# Residue replacements in a nanobody designed against a PaaI family thioesterase

The target is a PaaI family thioesterase from Sphingomonadaceae, possibly a single domain of the protein. Its site combines a largely nonpolar helix, a neighbouring β-strand and an arginine-bearing loop. All structures and outcomes here are computed, and none has been tested experimentally.

Target sequence: MLTSLIDQACGVAVMSRLGRRLAISTLNLKVDHVRSPEARCSATAWAHCYDATEHRAFVRTEVWDTDPSHLIATAQGVFSINRAVGS

Starting nanobody sequence: QVQLVETGGGLVQAGGSLRLSCAASGRTIRNYDIAWFRQAPGTEREFVALILSSGLTIYADSVKGRFVISRDNDKNMAYLQMNSLKSEDTAIYYCGAGRDLLYRRIFNEDEYDYWGQGTQVTVSS

Predicted structure:
């Protein structure tokens, strides 16, 4: 669940950075679990694409439950960009 | 079938706030994931925020810390609280509903089963 949430947030960040819909694939995603989630709290994932090349995007992610100061996970990811699909 | 209607759009000065509502009818949204997208003239629809049926949320980088998505399943409503608005937030905002979106490409509008008509948000400087 958390890894899937993070992967989706990363995809959104990559799309925001690219400014158009392109095919992307997860190449690697390192997730660090920081704290146990609080019971009965939802979680928020926020990802930032901090660099992109022609064929790669680089993303970091923070996940919190109650507020941004209560991190439950962080992540670093690398994504492939397939420019032939988005024509 | 689910019908979605957005309300709450309007004209607001930069730095101001608006709250958008997405009213659903026809079926409960309890098992649906709800997203907000926006579209400025000459652009593709852009993902803004998603709230899963579980309550988990995802935000676009451009709105992080400024927008809050929420849902009230008993009222069959979803909301987008927009704070610290900027001129680049000017767009038509659409709510969309789909199932099991965590395992789909949430930024692709084709993954959503239902869409509202949109509500215009205009941020003046």
């Amino acid at each position: 669940m958390l890894t899937s949430l993070i992967d989706q947030a990363c995809g959104v960040a990559v799309m925001s950075r690219l400014g158009r819909r392109l095919a992307i694939s997860t190449l690697n995603l390192k997730v660090d679990h920081v704290r146990s989630p609080e019971a009965r709290c939802s979680a928020t994932a926020w990802a930032h694409c901090y660099d992109a090349t022609e064929h790669r995007a680089f993303v970091r992610t923070e996940v919190w439950d109650t507020d941004p100061s209560h991190l439950i996970a962080t992540a670093q990811g690398v994504f492939s960009i397939n420019r032939a699909v988005g024509s | 079938q689910v019908q979605l209607v957005e309300t709450g759009g309007g004209l607001v000065q930069a730095g101001g706030s608006l709250r958008l509502s997405c009213a659903a009818s026809g079926r409960t949204i309890r098992n649906y994931d709800i997203a907000w997208f926006r579209q400025a003239p000459g652009t593709e629809r852009e993902f803004v925020a998603l709230i899963l049926s579980s309550g988990l949320t995802i935000y676009a980088d451009s709105v992080k810390g400024r927008f809050v998505i929420s849902r009230d399943n008993d009222k069959n409503m979803a909301y987008l609280q927009m704070n610290s608005l900027k001129s680049e937030d000017t767009a038509i905002y659409y709510c969309g509903a789909g199932r099991d979106l965590l395992y789909r490409r949430i930024f692709n509008e084709d993954e959503y089963d239902y869409w509202g008509q949109g509500t215009q948000v205009t941020v003046s400087s």

Numbering is sequential along each chain and follows no antibody scheme. Initially, the binder's CDR2 runs along target S42 to A45, while CDR3 covers the helix from target S4 to M15. Each variant is built from and compared with the template, the best design so far.

## 1. L102D, R104D and I106V

The CDR3 combination L102D, R104D and I106V merits a look, because it is predicted to impair binding. In the template, L102 rests on target S4 and L5, I106 covers target Q8 and V12, and the backbones of L102 and R104 hydrogen-bond to target Q8. The variant cannot be placed reliably. Trading nonpolar surface for carboxylates plausibly suits this helix poorly, but the replacements' effects cannot be separated.

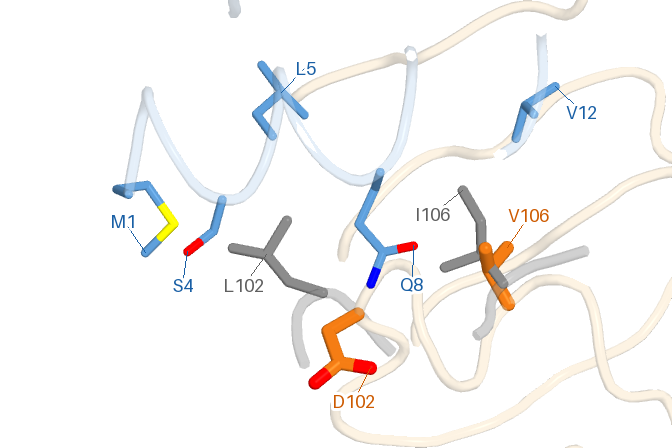
L102D and I106V overlaid on the template's pose near target S4, L5, Q8 and V12, with old side chains gray, new ones orange and target residues blue. Throughout, dashed lines are the polar contacts of just the one model drawn; the text goes by what most predictions agree on, which may be fewer bonds.

## 2. R105G

R105G in the binder's CDR3 is predicted to weaken binding. R105 only grazes target Q8 and I24, yet the glycine variant has no dependable pose. Such light contacts do not explain the loss; glycine may make the loop too flexible here.

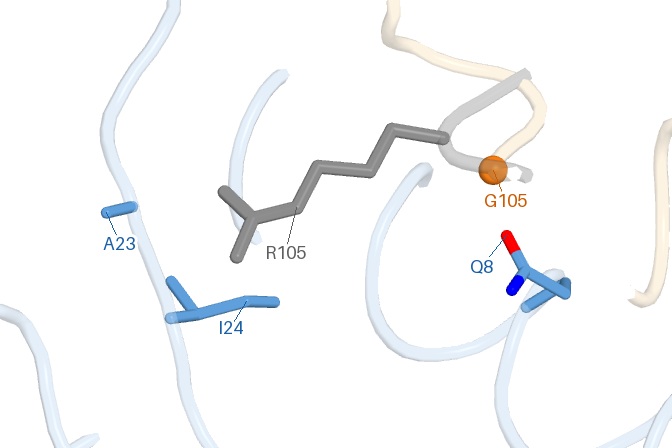
R105G near target Q8, A23 and I24.

## 3. F107Y

If the binder takes on F107Y in CDR3, its engagement is predicted to be enhanced. Tyrosine keeps the ring's packing against target G11, V12 and M15 but loses target I24, and framework K64 gains a salt bridge with target E62. The added hydroxyl has no evident partner, so the local cause is unclear. F107Y enters the template.

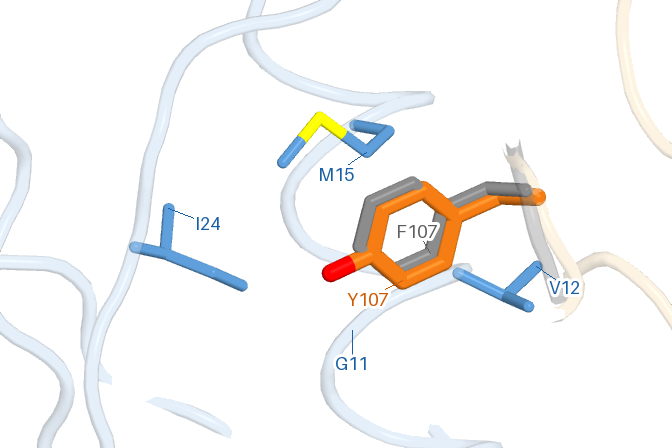
F107Y beside target G11, V12, M15 and I24.

## 4. Y107R

For Y107R, the model expects binding to fall sharply. The ring that covered target G11, V12 and M15 is gone, and no convincing complex emerges. A positive charge is probably unwelcome on this nonpolar patch, especially near target R20.

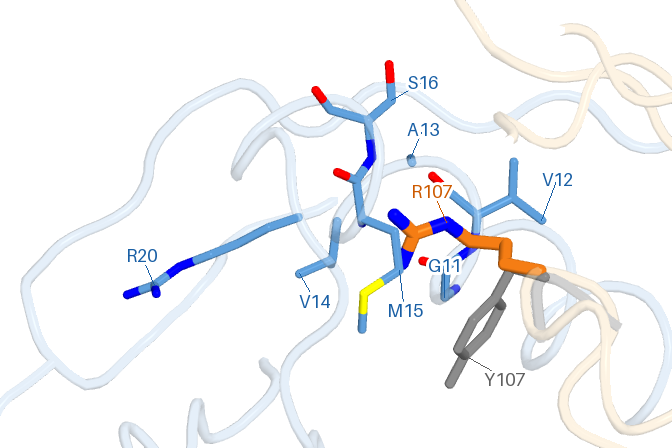
Y107R overlaid on the template's pose near target G11, V12, M15 and R20.

## 5. Y59N

Y59N in CDR2 deserves attention, because it is predicted to improve binding. Asparagine gives up tyrosine's packing on target T44 but keeps the main-chain hydrogen bond with target A45. Binder L56, T57 and I58 gain packing on target L5, T44 and Q8, respectively, although the I106 backbone loses a bond to target Q8. The smaller residue may let CDR2 settle more closely. Y59N is carried forward.

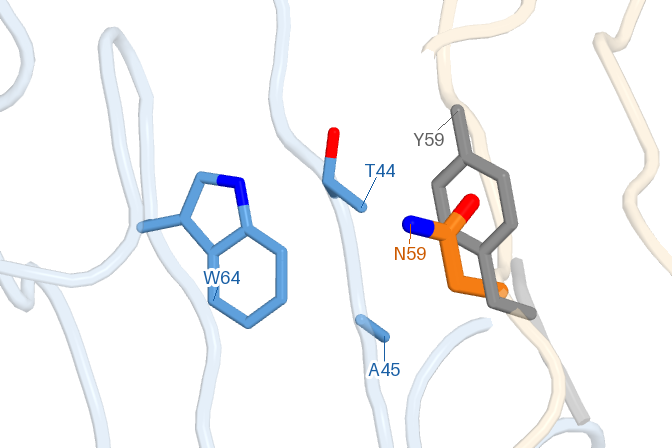
Y59N near target T44, A45 and W64.

## 6. L56Q

L56Q in the binder's CDR2 is predicted to strengthen binding. Glutamine still rests on target L5, but lacks leucine's packing on target A43 and its backbone bond to target S42. Binder T57 also stops packing on target T44. These losses do not explain the gain, though an amide may better suit a partly exposed position. L56Q joins the template.

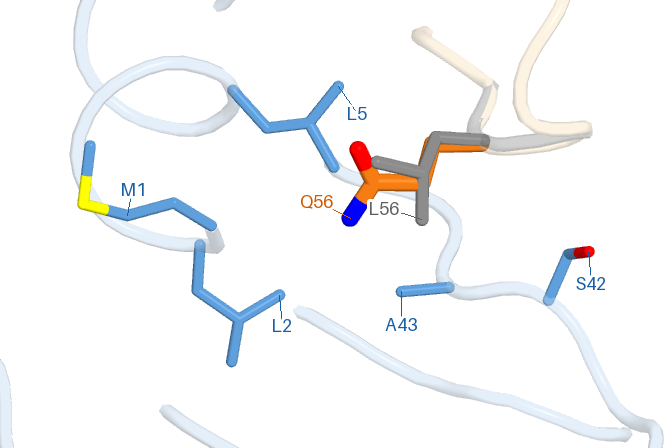
L56Q near target L5, S42 and A43.

## 7. G55R

With G55R in CDR2, the binder's predicted engagement is essentially preserved. Both residues hydrogen-bond to target S42 through the backbone, and the arginine side chain finds no partner, suggesting that it faces solvent. The template keeps G55.

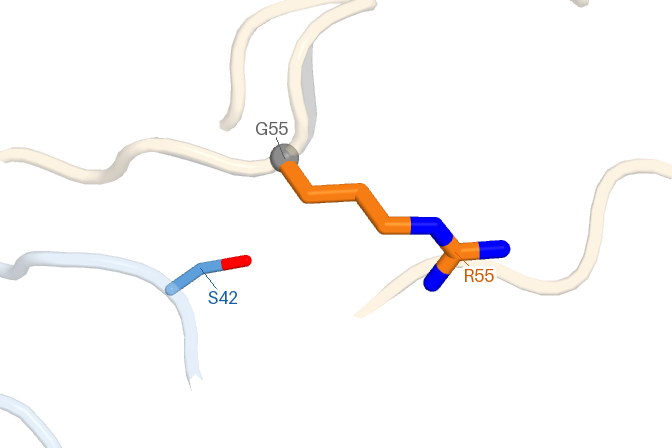
G55R beside target S42.

## 8. Y103H

For Y103H in CDR3, the model expects binding to hold. Tyrosine brushes target S4 and Q8, and histidine brushes only Q8, on which binder L102 now packs. Either ring appears peripheral to the interface, and Y103 stays.

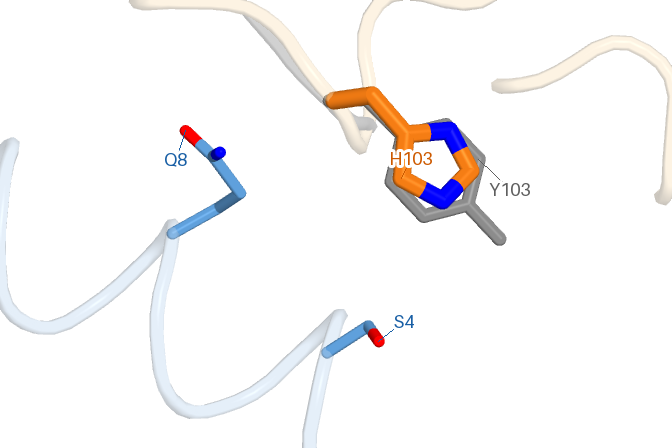
Y103H near target S4 and Q8.

## 9. T57W

T57W in CDR2 is worth examining, because it is predicted to impair binding severely. T57 pairs its backbone with those of target A43 and A45, as in a β-sheet, and hydrogen-bonds to target T44. With tryptophan, the binder has no reliable placement. The indole removes the hydroxyl and is probably too bulky for the strands to meet.

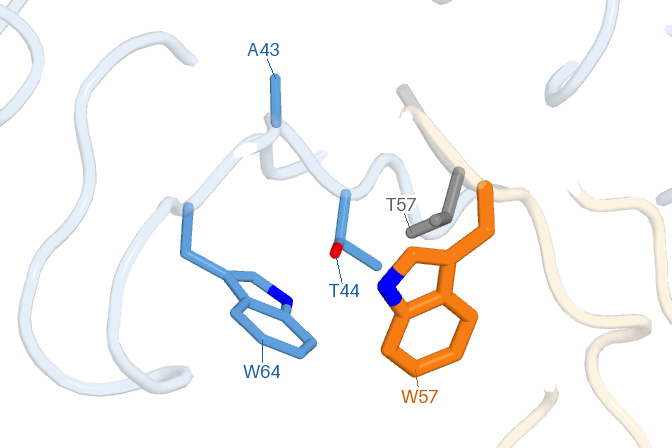
T57W near target A43, T44 and W64.

## 10. Y107F

The reversion Y107F in the binder is predicted to leave binding about as it is. Phenylalanine retains target V12 and M15 and exchanges G11 for R20. Tyrosine's earlier advantage does not recur in this template, so its hydroxyl seems dispensable. Y107 is retained.

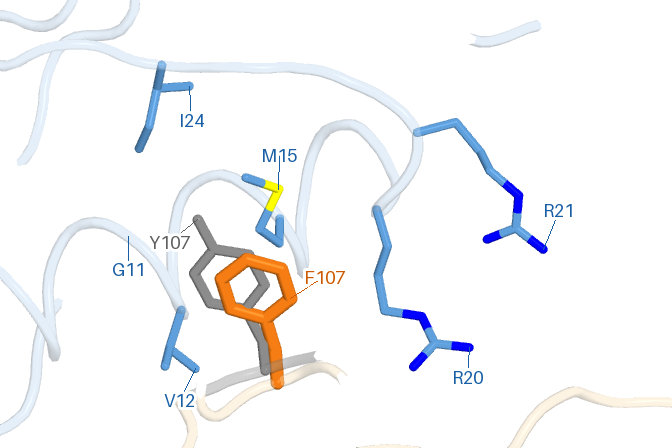
Y107F near target G11, V12, M15 and R20.

## 11. T57S, Y107G and N108D

If the binder takes on T57S in CDR2 with Y107G and N108D in CDR3, its engagement is expected to be enhanced. Serine preserves the backbone pairing with target A43 and A45 and the hydrogen bond to T44. Glycine gives up the ring's packing and only skims target V12, M15 and R20. N108 grazed target R21, whereas D108 has no lasting contact.

Elsewhere, the backbones of framework R45 and CDR3 L101 gain bonds to target R20 and Q8, respectively, and binder L102 packs on target Q8. Removing the ring may allow a closer fit, and aspartate may complement the target's arginines, but no single replacement can be credited. All three enter the template.

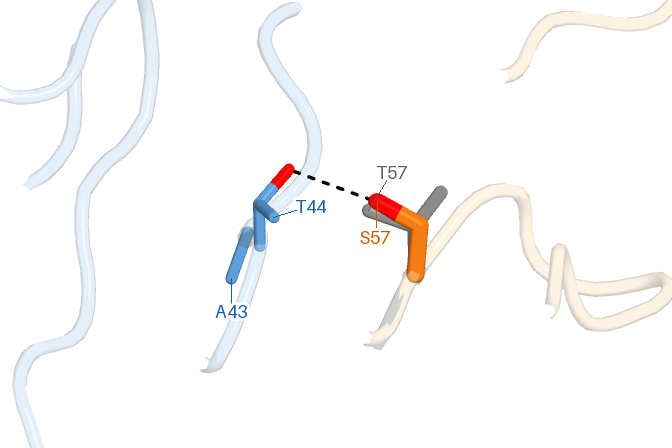
T57S beside target A43 and T44.

## 12. R104G

For R104G in CDR3, the model expects little change in binding. The bond to target Q8 comes from the backbone and survives, which may be why arginine is dispensable. The newly gained contacts of binder R45, L101 and L102 disappear without evident cost, so they may contribute little. The template keeps R104.

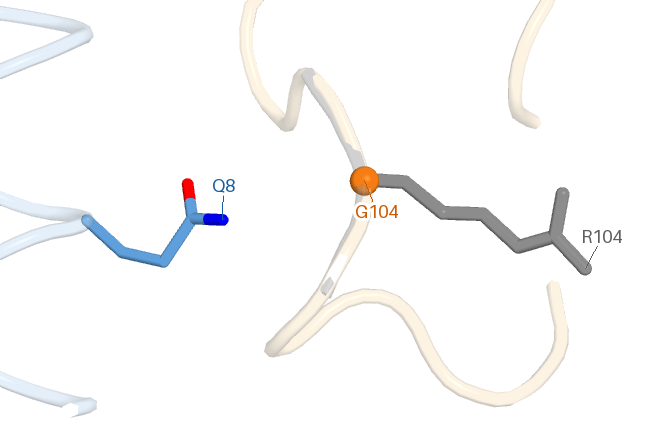
R104G beside target Q8.

## 13. N59H

N59H in CDR2 merits a look, because it is predicted to impair binding. Both residues pair with the backbone of target A45, but asparagine packs on target W46 in this template, whereas histidine leans on T44. Binder R45, L101 and R105 lose hydrogen bonds to target R20, Q8 and L22, respectively. A new salt bridge from binder D108 to target R21 does not compensate. The ring may shift the binder's seating.

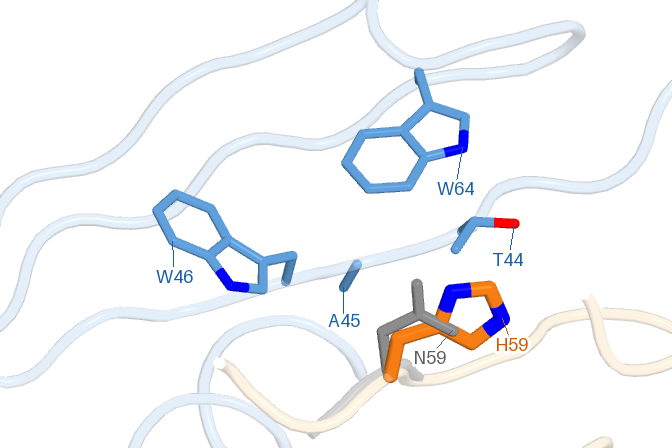
N59H near target T44, A45, W46 and W64.

## 14. N59Y

The reversion N59Y in the binder is predicted to weaken binding. Like histidine, tyrosine keeps the target A45 bond and trades W46 for T44. The bridge from binder D108 to target R21 reappears, while binder R45 and L101 lose their bonds and L102 stops packing on target Q8. Together, the variants at position 59 suggest that a compact side chain fits better than a ring. N59 stays.

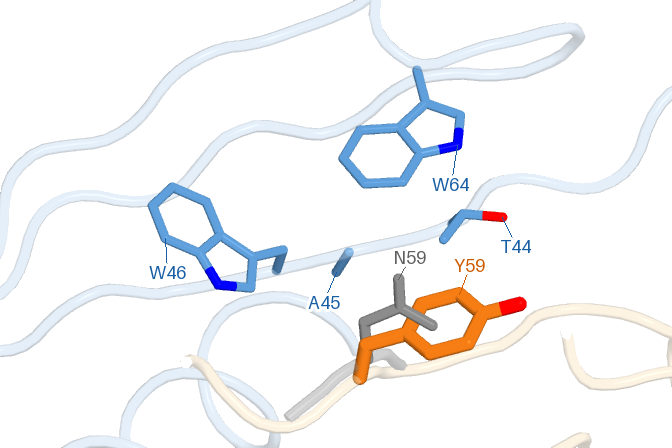
N59Y near target T44, A45, W46 and W64.

## 15. S54D

If the binder takes on S54D in CDR2, its predicted engagement is largely preserved. Serine and aspartate both make only glancing contact with target S42, so the added charge probably remains in solvent. S54 is retained.

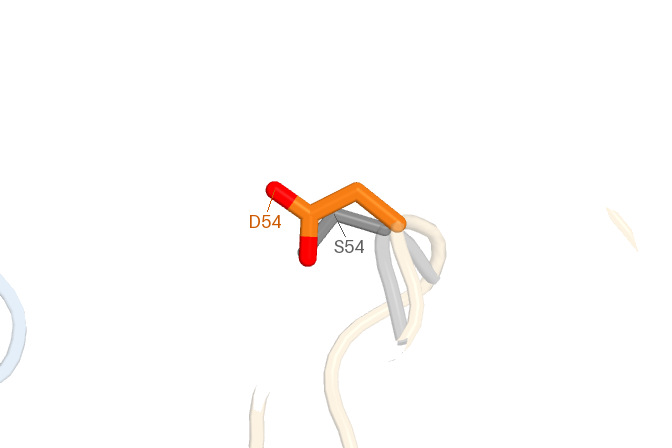
S54D, with no target residue close enough to be drawn.

## 16. L52F

For L52F in CDR2, the model expects binding to hold. Phenylalanine packs on target L5, which leucine scarcely reaches, but binder L102 loses its packing on target L5 and Q8. One nonpolar contact seems to displace another, and the replacement is not adopted.

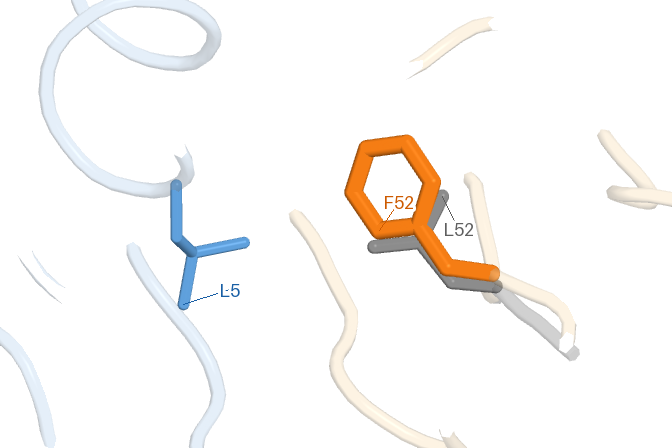
L52F beside target L5.

## The final design and the target's preferences

The best design is variant 11, which differs from the start by L56Q, T57S, Y59N, Y107G and N108D. Its interface is confidently modelled, and its predicted binding is far better than that of the starting nanobody.

Final sequence: QVQLVETGGGLVQAGGSLRLSCAASGRTIRNYDIAWFRQAPGTEREFVALILSSGQSINADSVKGRFVISRDNDKNMAYLQMNSLKSEDTAIYYCGAGRDLLYRRIGDEDEYDYWGQGTQVTVSS

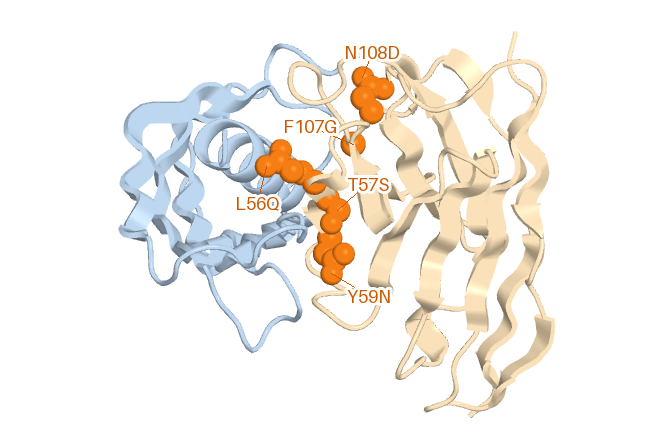
The whole final complex, with the target pale blue, the binder pale orange and side chains that differ from the start as orange spheres.

The predictions favor a CDR2 that pairs backbone to backbone with target A43 and A45. This goes with a small hydroxyl-bearing residue at binder position 57, a compact asparagine at 59, and glutamine over leucine at 56. Tryptophan at 57 and rings at 59 are disfavored.

On the target helix, the best models keep nonpolar binder residues F47, I58, L102 and I106 over the surface around L5, A9 and V12, while the CDR3 backbone hydrogen-bonds to target Q8. Binder R105, which ends up bonding to the backbone of target R20 and L22, is preferred over glycine. Position 107 accepts phenylalanine, tyrosine or, alongside T57S and N108D, glycine. Arginine there is best avoided, as is the combination of L102D, R104D and I106V.

The framework completes the modelled interface, although it was never varied: binder E44 forms a salt bridge with target R20, D61 engages target W46 and H48, and K64 packs on target W46 and W64 while bridging to E62. Binder positions 52, 54, 55, 103 and 104 tolerate the single replacements tried, with no clear predicted gain.